Student: The target is the head-to-tail stopper: MTFPAPHVVGHHVFTGVGEDELGNDVETWAEPVDVNVIAWYASMLESLAGHTSRVESDIDLLIPPDSAISIHDKIILPGFEKPFRVMAIEDCCHGFHQWQPGNVAKLKQVTG

The starting minibinder is: SEREKIKKALRILSKAIEKSGGQMSEDKFIEFVREWMKTKEEGLIFVELLREFYKRLKRYMSKKARKELEEVIDELERYYNALQ

The predicted pose of the binder on its target:
């Protein structure tokens, strides 16, 4: 049983580290695909499950428990010009009664 | 009714989420709660989530909205605690 995920956002999967033409390490991402998410809202210092979050972030993105969104991925949110980077994935309910309705992706805007 | 209390809670949260720069579908969450939160245990989990969202979003709520949401959450908790 999972929360409804009616909102479509862009998801760039992190594909690793390559090299530019000068031999410098360069992070790479796949072309964006549409994925469904539950909700997003301004980030808080305290996690939903009562754990202290030490990850600096601008937006908390609530995602389904089977979502492929992972750390280092980029997310494109409607209403924002610049993409976000996934800084952490945190358990929404800390496994309460083995009910896992979703997770929280902690998003930091890429430039700014 | 329990349904009206859920609707009121989600409406207050949806407005606060929008003020924070976010998005949540009030209607989809109402339908989800109606279809899936039928037992005492499921209802109390929902109450816990409402309390956690309240803590995170209350800065985006008026004093009136905060009081209304606190009352509704308490009412929902009493309702679910009374289920078999």
């Amino acid at each position: 049983m999972t929360f409804p995920a009616p909102h479509v956002v862009g998801h760039h999967v992190f594909t690793g580290v390559g090299e530019d033409e000068l031999g410098n390490d360069v992070e790479t991402w796949a072309e964006p695909v549409d994925v469904n998410v539950i909700a997003w809202y301004a980030s808080m210092l305290e996690s939903l499950a009562g754990h202290t979050s030490r990850v600096e972030s601008d937006i908390d993105l609530l995602i389904p428990p089977d979502s492929a969104i992972s750390i280092h991925d980029k997310i494109i949110l409607p209403g924002f010009e610049k993409p976000f980077r996934v800084m952490a994935i945190e358990d929404c309910c800390h496994g309460f009664h083995q009910w896992q309705p979703g997770n929280v992706a902690k998003l930091k805007q890429v430039t700014g | 009714s329990e349904r009206e209390k859920i609707k009121k809670a989600l409406r207050i949260l949806s407005k606060a989420i929008e003020k924070s720069g976010g998005q949540m579908s009030e209607d989809k969450f109402i339908e989800f709660v109606r279809e899936w939160m039928k037992t005492k245990e499921e209802g109390l989990i929902f109450v816990e989530l409402l309390r956690e969202f309240y803590k995170r979003l209350k800065r985006y709520m008026s004093k009136k909205a905060r009081k209304e949401l606190e009352e509704v959450i308490d009412e929902l908790e009493r309702y679910y605690n009374a289920l078999q």

Tutor: Every structure and binding effect here is a computed prediction, and none is measured.

Student: What do the binder substitutions K28W and F32W do?

Tutor: The pair is computed to be unfavorable. Binder Lys28 lies against target Pro4 and Pro6, while binder Phe32 covers the target's Met1 through Pro4. Two tryptophans may crowd this stretch, but the variant cannot be placed reliably, so its contacts are unknown. The start remains the working design.

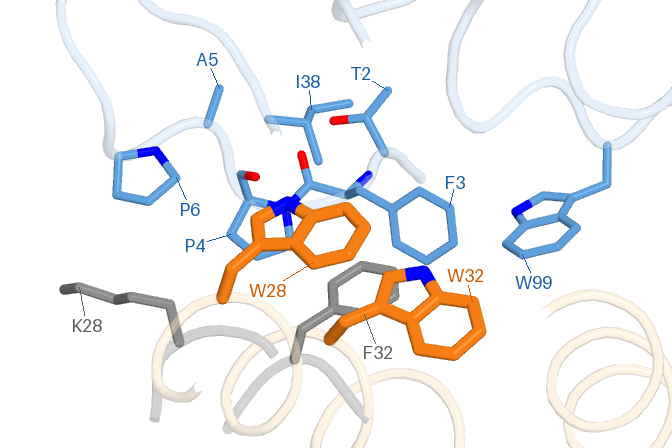
K28W and F32W overlaid on the working design's pose near target Phe3, Pro4 and Pro6, with old side chains gray, new ones orange and target residues blue. These views use one predicted model apiece and draw its polar contacts as dashes; some don't hold up in repeat predictions, and the text doesn't count them.

Student: What about Q23G with F29M?

Tutor: This variant is predicted to bind more weakly. Binder Gln23 rests on target Trp40 and shares a backbone hydrogen bond with it, and binder Phe29 sits among target Phe3, Pro4 and Ile38. Glycine may loosen the loop, and methionine lacks a flat ring, though the new pose is too uncertain to check either idea.

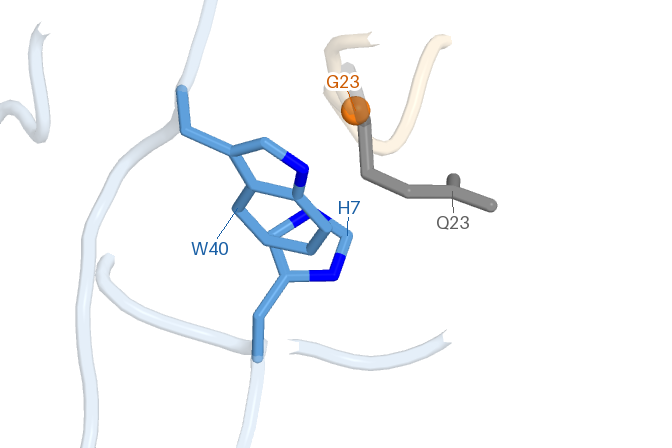
Q23G beside target His7 and Trp40.

Student: And F29Y with L49K?

Tutor: The modelled interaction gets weaker, with no dependable pose. Binder Leu49, in the third helix, meets target Phe3, Cys93 and Trp99. Lysine would bring a charge to that nonpolar patch, and tyrosine would add a hydroxyl near target Phe3 and Ile38. Burying either group without a partner could be costly.

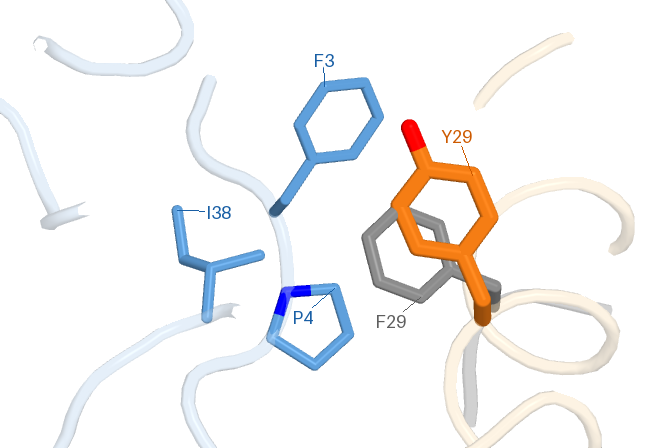
F29Y with target Phe3, Pro4 and Ile38.

Student: How does K28W fare alongside I45L?

Tutor: Together they are predicted to be harmful. Binder Ile45 contacts target Phe96, His97 and Trp99, and leucine keeps its size while moving the branch point. K28W again puts a bulky ring where a slender chain meets the target's prolines, which makes it a suspect, but the new contacts are unresolved.

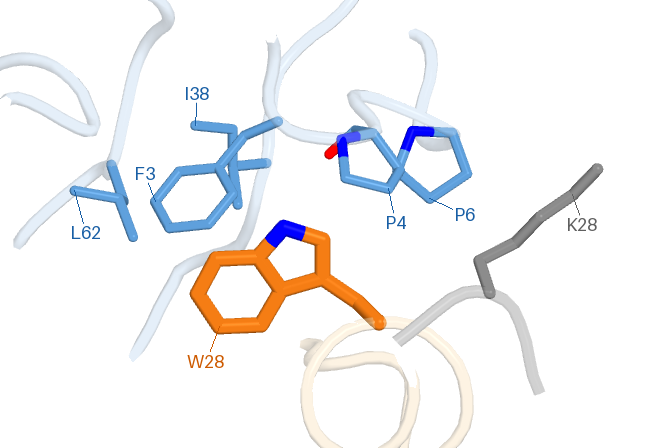
K28W near target Phe3, Pro4 and Pro6.

Student: What happens with S25H and F29I?

Tutor: Binding is predicted to be weaker, and the placement is doubtful. Binder Ser25 hydrogen-bonds to target His7 through its backbone, which histidine could in principle also do. Isoleucine keeps binder position 29 hydrophobic, but may not span target Phe3, Pro4 and Ile38 as the ring does.

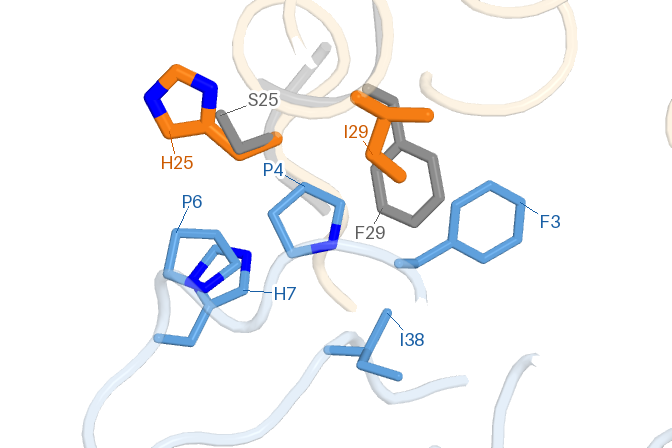
S25H and F29I near target Phe3, Pro4, His7 and Ile38.

Student: Suppose the trial is F29A with E42W.

Tutor: That is computed to be unfavorable. Alanine removes the binder's Phe29 ring, probably leaving a gap beside target Phe3. Binder Glu42 only grazes target Met1, and without a trustworthy pose there is no sign that tryptophan adds anything there.

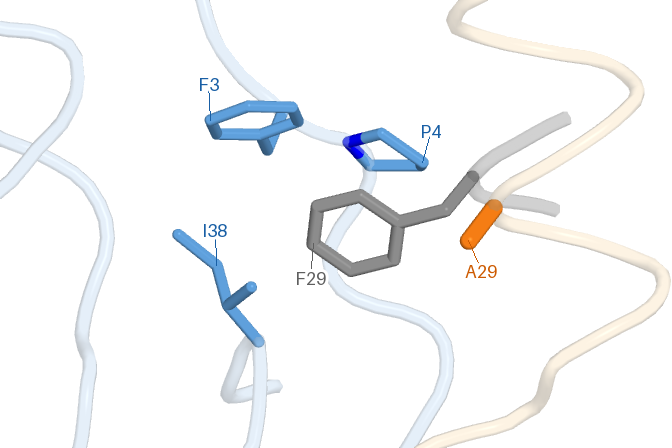
F29A facing target Phe3, Pro4 and Ile38.

Student: What of E42Y and E52R?

Tutor: They are predicted to be harmful. Both binder glutamates are peripheral, Glu42 brushing target Met1 and Glu52 brushing target Leu48. The third helix becomes more positive, but these faint contacts do not explain the result, and the new ones are uncertain.

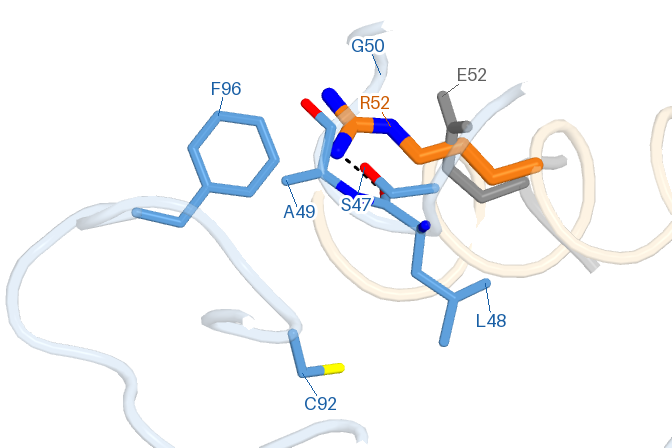
E52R near target Ser47, Leu48 and Ala49.

Student: How about W36D with R56E?

Tutor: The pair is predicted to be harmless but no improvement, so it is not kept. Binder Trp36 leans on target Met1, which aspartate hardly reaches. Binder Arg56 touches target Met44 and Leu48 and hydrogen-bonds to the backbone of Glu46 and Ser47. Glutamate retains only Met44 and sits near the like charge of target Glu46. The lost contacts seem dispensable.

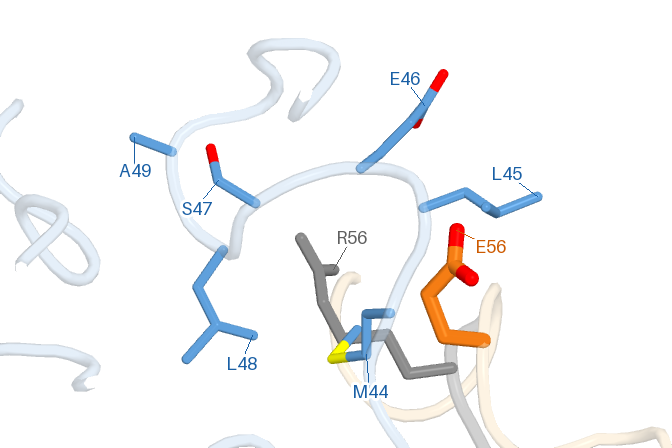
R56E alongside target Met44, Glu46, Ser47 and Leu48.

Student: And Q23G combined with M37I?

Tutor: The modelled interaction weakens, leaving the pose unsettled. Glycine again removes the side chain that rests on target Trp40. Binder Met37 reaches target Met1 and Trp99, which the shorter, branched isoleucine may not manage. Either substitution could be responsible.

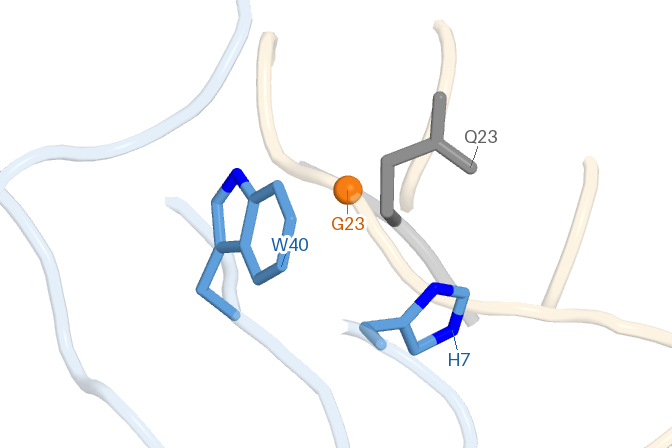
Q23G overlaid on the working design's pose by target His7 and Trp40.

Student: What do K28G and F29D give?

Tutor: They give a variant predicted to bind more weakly. The original side chains together cover target Phe3, Pro4, Pro6 and Ile38. Glycine could destabilize the binder's second helix, and aspartate is poorly suited to a nonpolar surface, although no reliable structure shows what happens.

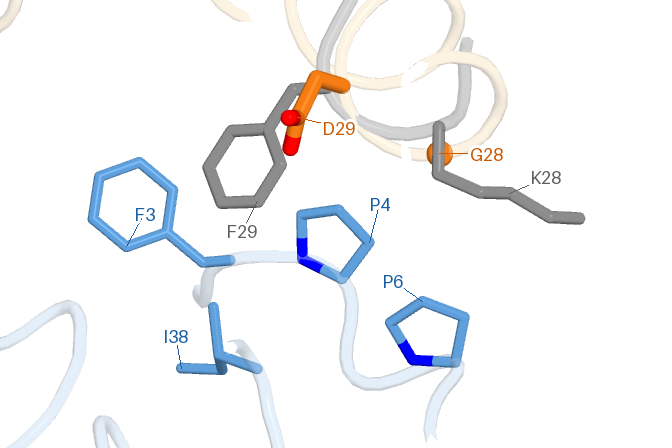
K28G and F29D overlaid on the working design's pose near target Phe3, Pro4, Pro6 and Ile38.

Student: What about M37L with I45L?

Tutor: The modelled interaction is about unchanged, and the working design stays. Binder Leu37 has no lasting target contact, while Leu45 keeps target Phe96 and Trp99 but loses His97. Binder Gln23 gains target His7 and binder Trp36 gains target Trp99, perhaps compensating. This tolerance hints that K28W is the trouble in its pairing with I45L.

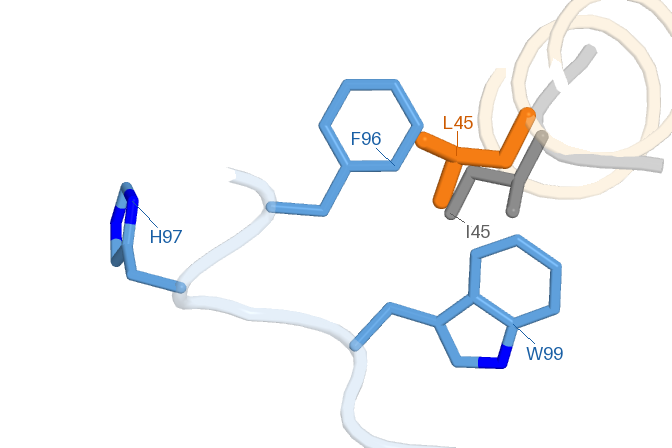
I45L against target Phe96, His97 and Trp99.

Student: How do W36K and R56W turn out?

Tutor: They are computed to be unfavorable. Lysine replaces the ring next to target Met1, and tryptophan replaces a flexible arginine along target Met44 to Leu48. Since both positions tolerate acidic residues, lost contacts alone are an unlikely cause. Bulk at binder position 56 might matter, but the geometry is unclear.

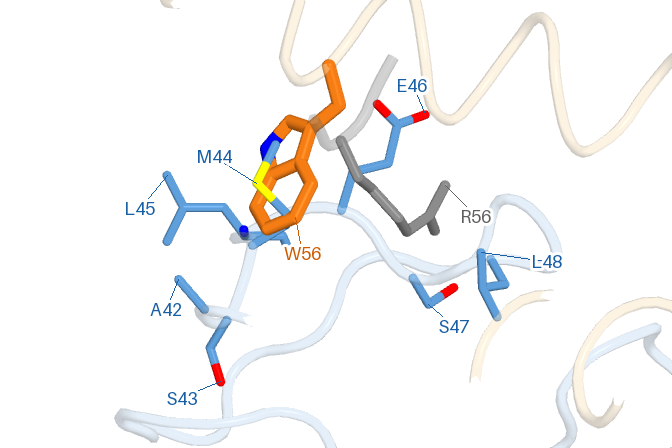
R56W overlaid on the working design's pose along target Ala42 to Leu48.

Student: And S20L with F32W?

Tutor: This combination is predicted to be harmful, and it has no well-defined placement. Binder Ser20 touches target Ala42 and hydrogen-bonds to its backbone, which a leucine side chain cannot do. Tryptophan may also be too large for the place of binder Phe32, though neither trial containing it isolates it.

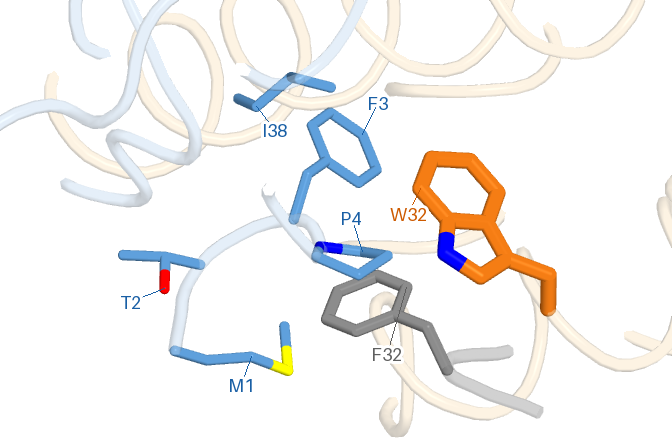
F32W overlaid on the working design's pose by target Met1, Thr2, Phe3 and Pro4.

Student: What follows from G21V and G22V?

Tutor: The modelled interaction gets weaker. The backbone of binder Gly21 hydrogen-bonds to target Trp40, and Gly22 skims target Trp40 and Tyr41. Glycine allows backbone angles that valine resists, so the loop may be distorted, though its new arrangement is uncertain.

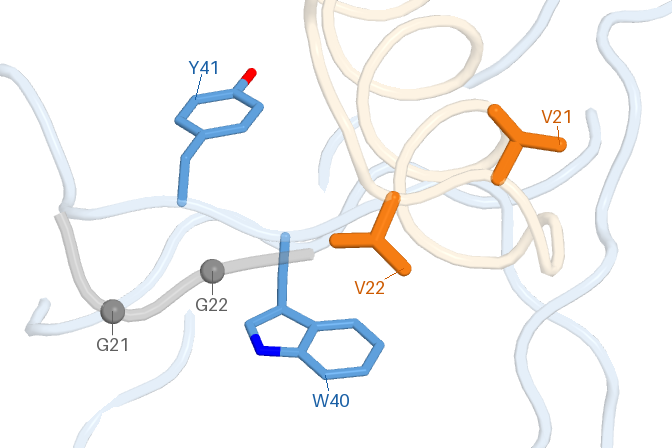
G21V and G22V overlaid on the working design's pose beside target Trp40 and Tyr41.

Student: What about W36L with R56N?

Tutor: That variant is predicted to bind more weakly. Leucine offers target Met1 less surface, and asparagine probably cannot reach the backbone of target Glu46 and Ser47. Yet the acidic pair tolerates similar losses, and there is no credible new pose, so the contacts leave this unexplained.

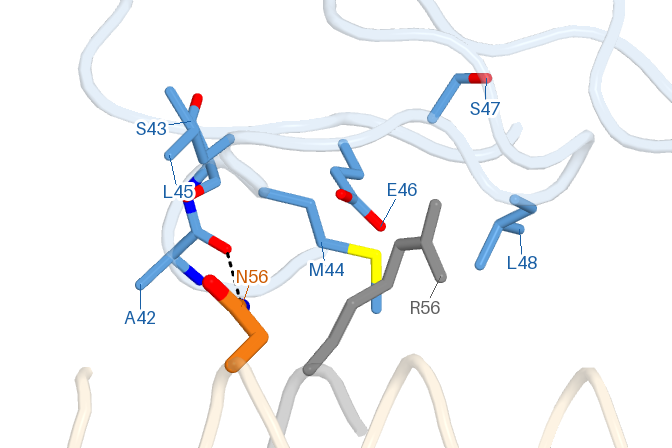
R56N near target Met44, Glu46 and Ser47.

Student: How do I17V and F53M fare?

Tutor: The variant is predicted to bind far more tightly and becomes the working design. Binder Ile17 and Phe53 meet target Tyr41 from the first and third helices, and Val17 and Met53 both keep that contact. A smaller residue and a more flexible one may let the binder settle better around the ring, though their shares cannot be separated. Elsewhere, binder Gln23 gains target His7, binder Ile45 gains target Met1 and Pro101, and binder Met37 loses target Trp99.

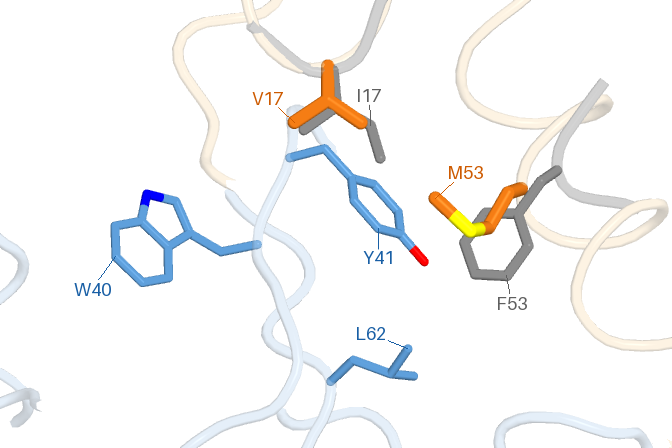
I17V and F53M with target Trp40, Tyr41 and Leu62.

Student: On that design, what do R56N and R59F do?

Tutor: They are predicted to be helpful, and both carry forward. Binder Arg56 now lies against target Tyr41 and forms a salt bridge with Asp60, but is close to the target's positive Lys106. Asn56 keeps Tyr41 and hydrogen-bonds to the backbone of target Met44, giving up both charge interactions. Binder Arg59 bonds to the backbone of target Ser43, whereas Phe59 finds no consistent partner, and binder Glu48 loses its packing against target His94. R56N also appears in an unfavorable pair, so its surroundings or its companion substitution probably matter.

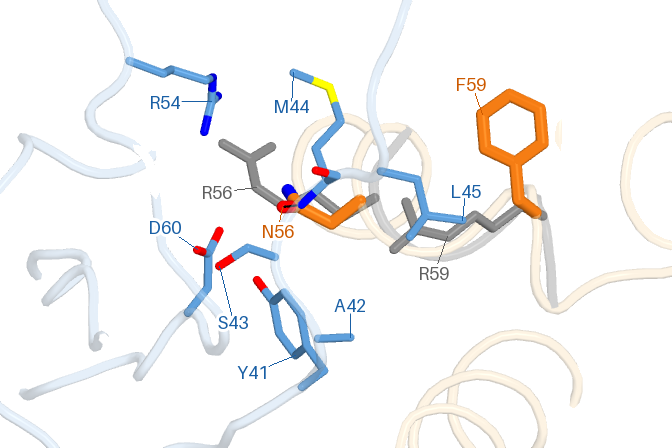
R56N and R59F near target Tyr41, Ser43, Met44 and Asp60.

Student: What happens with F29V and I45A?

Tutor: The modelled interaction gets much weaker, so neither is kept. Binder Val29 holds target Phe3 but loses Pro4 and Ile38. Binder Ala45 keeps target His97 and Trp99 and picks up Cys93, but loses Met1 and Pro101. Binder Met37 and Glu42 also leave target Met1. New contacts, from binder Phe32 and Met37 to target Trp99 and from binder Phe46 to target Phe3, apparently cannot replace the missing hydrophobic volume.

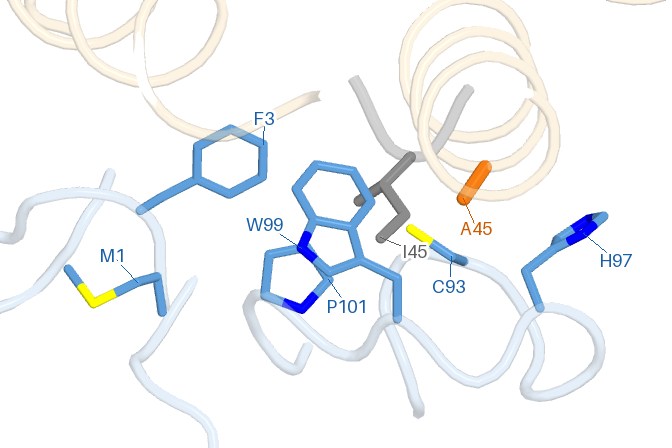
I45A among target Met1, Cys93, His97, Trp99 and Pro101.

Student: And M24F with W36Y?

Tutor: This pair is computed to be favorable and joins the working design. Binder Phe24 rests on target Ala39 as methionine does, and Tyr36 takes over from tryptophan against target Met1. Binder Ser25 loses its hydrogen bond to target His7, and binder Met37 loses target Met1. The new rings may fit more snugly, but the contacts do not account for the gain.

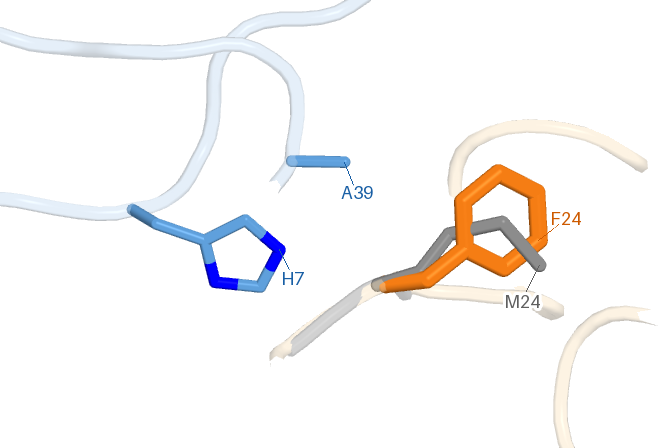
M24F beside target His7 and Ala39.

Student: Which design is best overall?

Tutor: The one carrying I17V, M24F, W36Y, F53M, R56N and R59F, which has a confidently modelled interface and is predicted to bind far more tightly than the start: SEREKIKKALRILSKAVEKSGGQFSEDKFIEFVREYMKTKEEGLIFVELLREMYKNLKFYMSKKARKELEEVIDELERYYNALQ

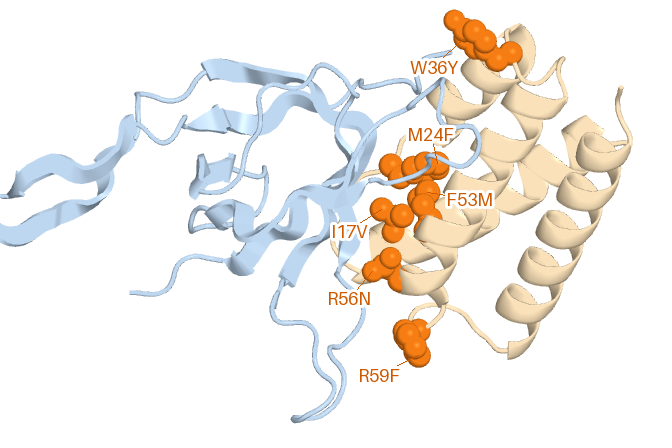
The whole final complex, with the target pale blue, the binder pale orange and side chains that differ from the start as orange spheres.

Student: So what does this target want from a binder?

Tutor: The predictions favor hydrophobic cover for the target's N-terminal stretch and nearby Ile38, Trp99 and Pro101. The binder supplies it with phenylalanines at 29 and 32, a medium aliphatic side chain at 45 and leucine at 49. Around target Tyr41, they favor binder Val17 with Met53, the pair giving the largest computed gain. Binder Ser20 and the backbone of Gln23 provide hydrogen bonds to the target backbone on either side of that tyrosine. Binder Asn56 with Phe59, and Phe24 with Tyr36, are favored as pairs.

The predictions argue against replacing binder Phe29, putting tryptophan at 28 or 32, placing a charge at 49, or altering the loop with valines at 21 and 22 or glycine at 23. Each of these cautions rests on paired substitutions, and the one for Phe29 has the broadest support.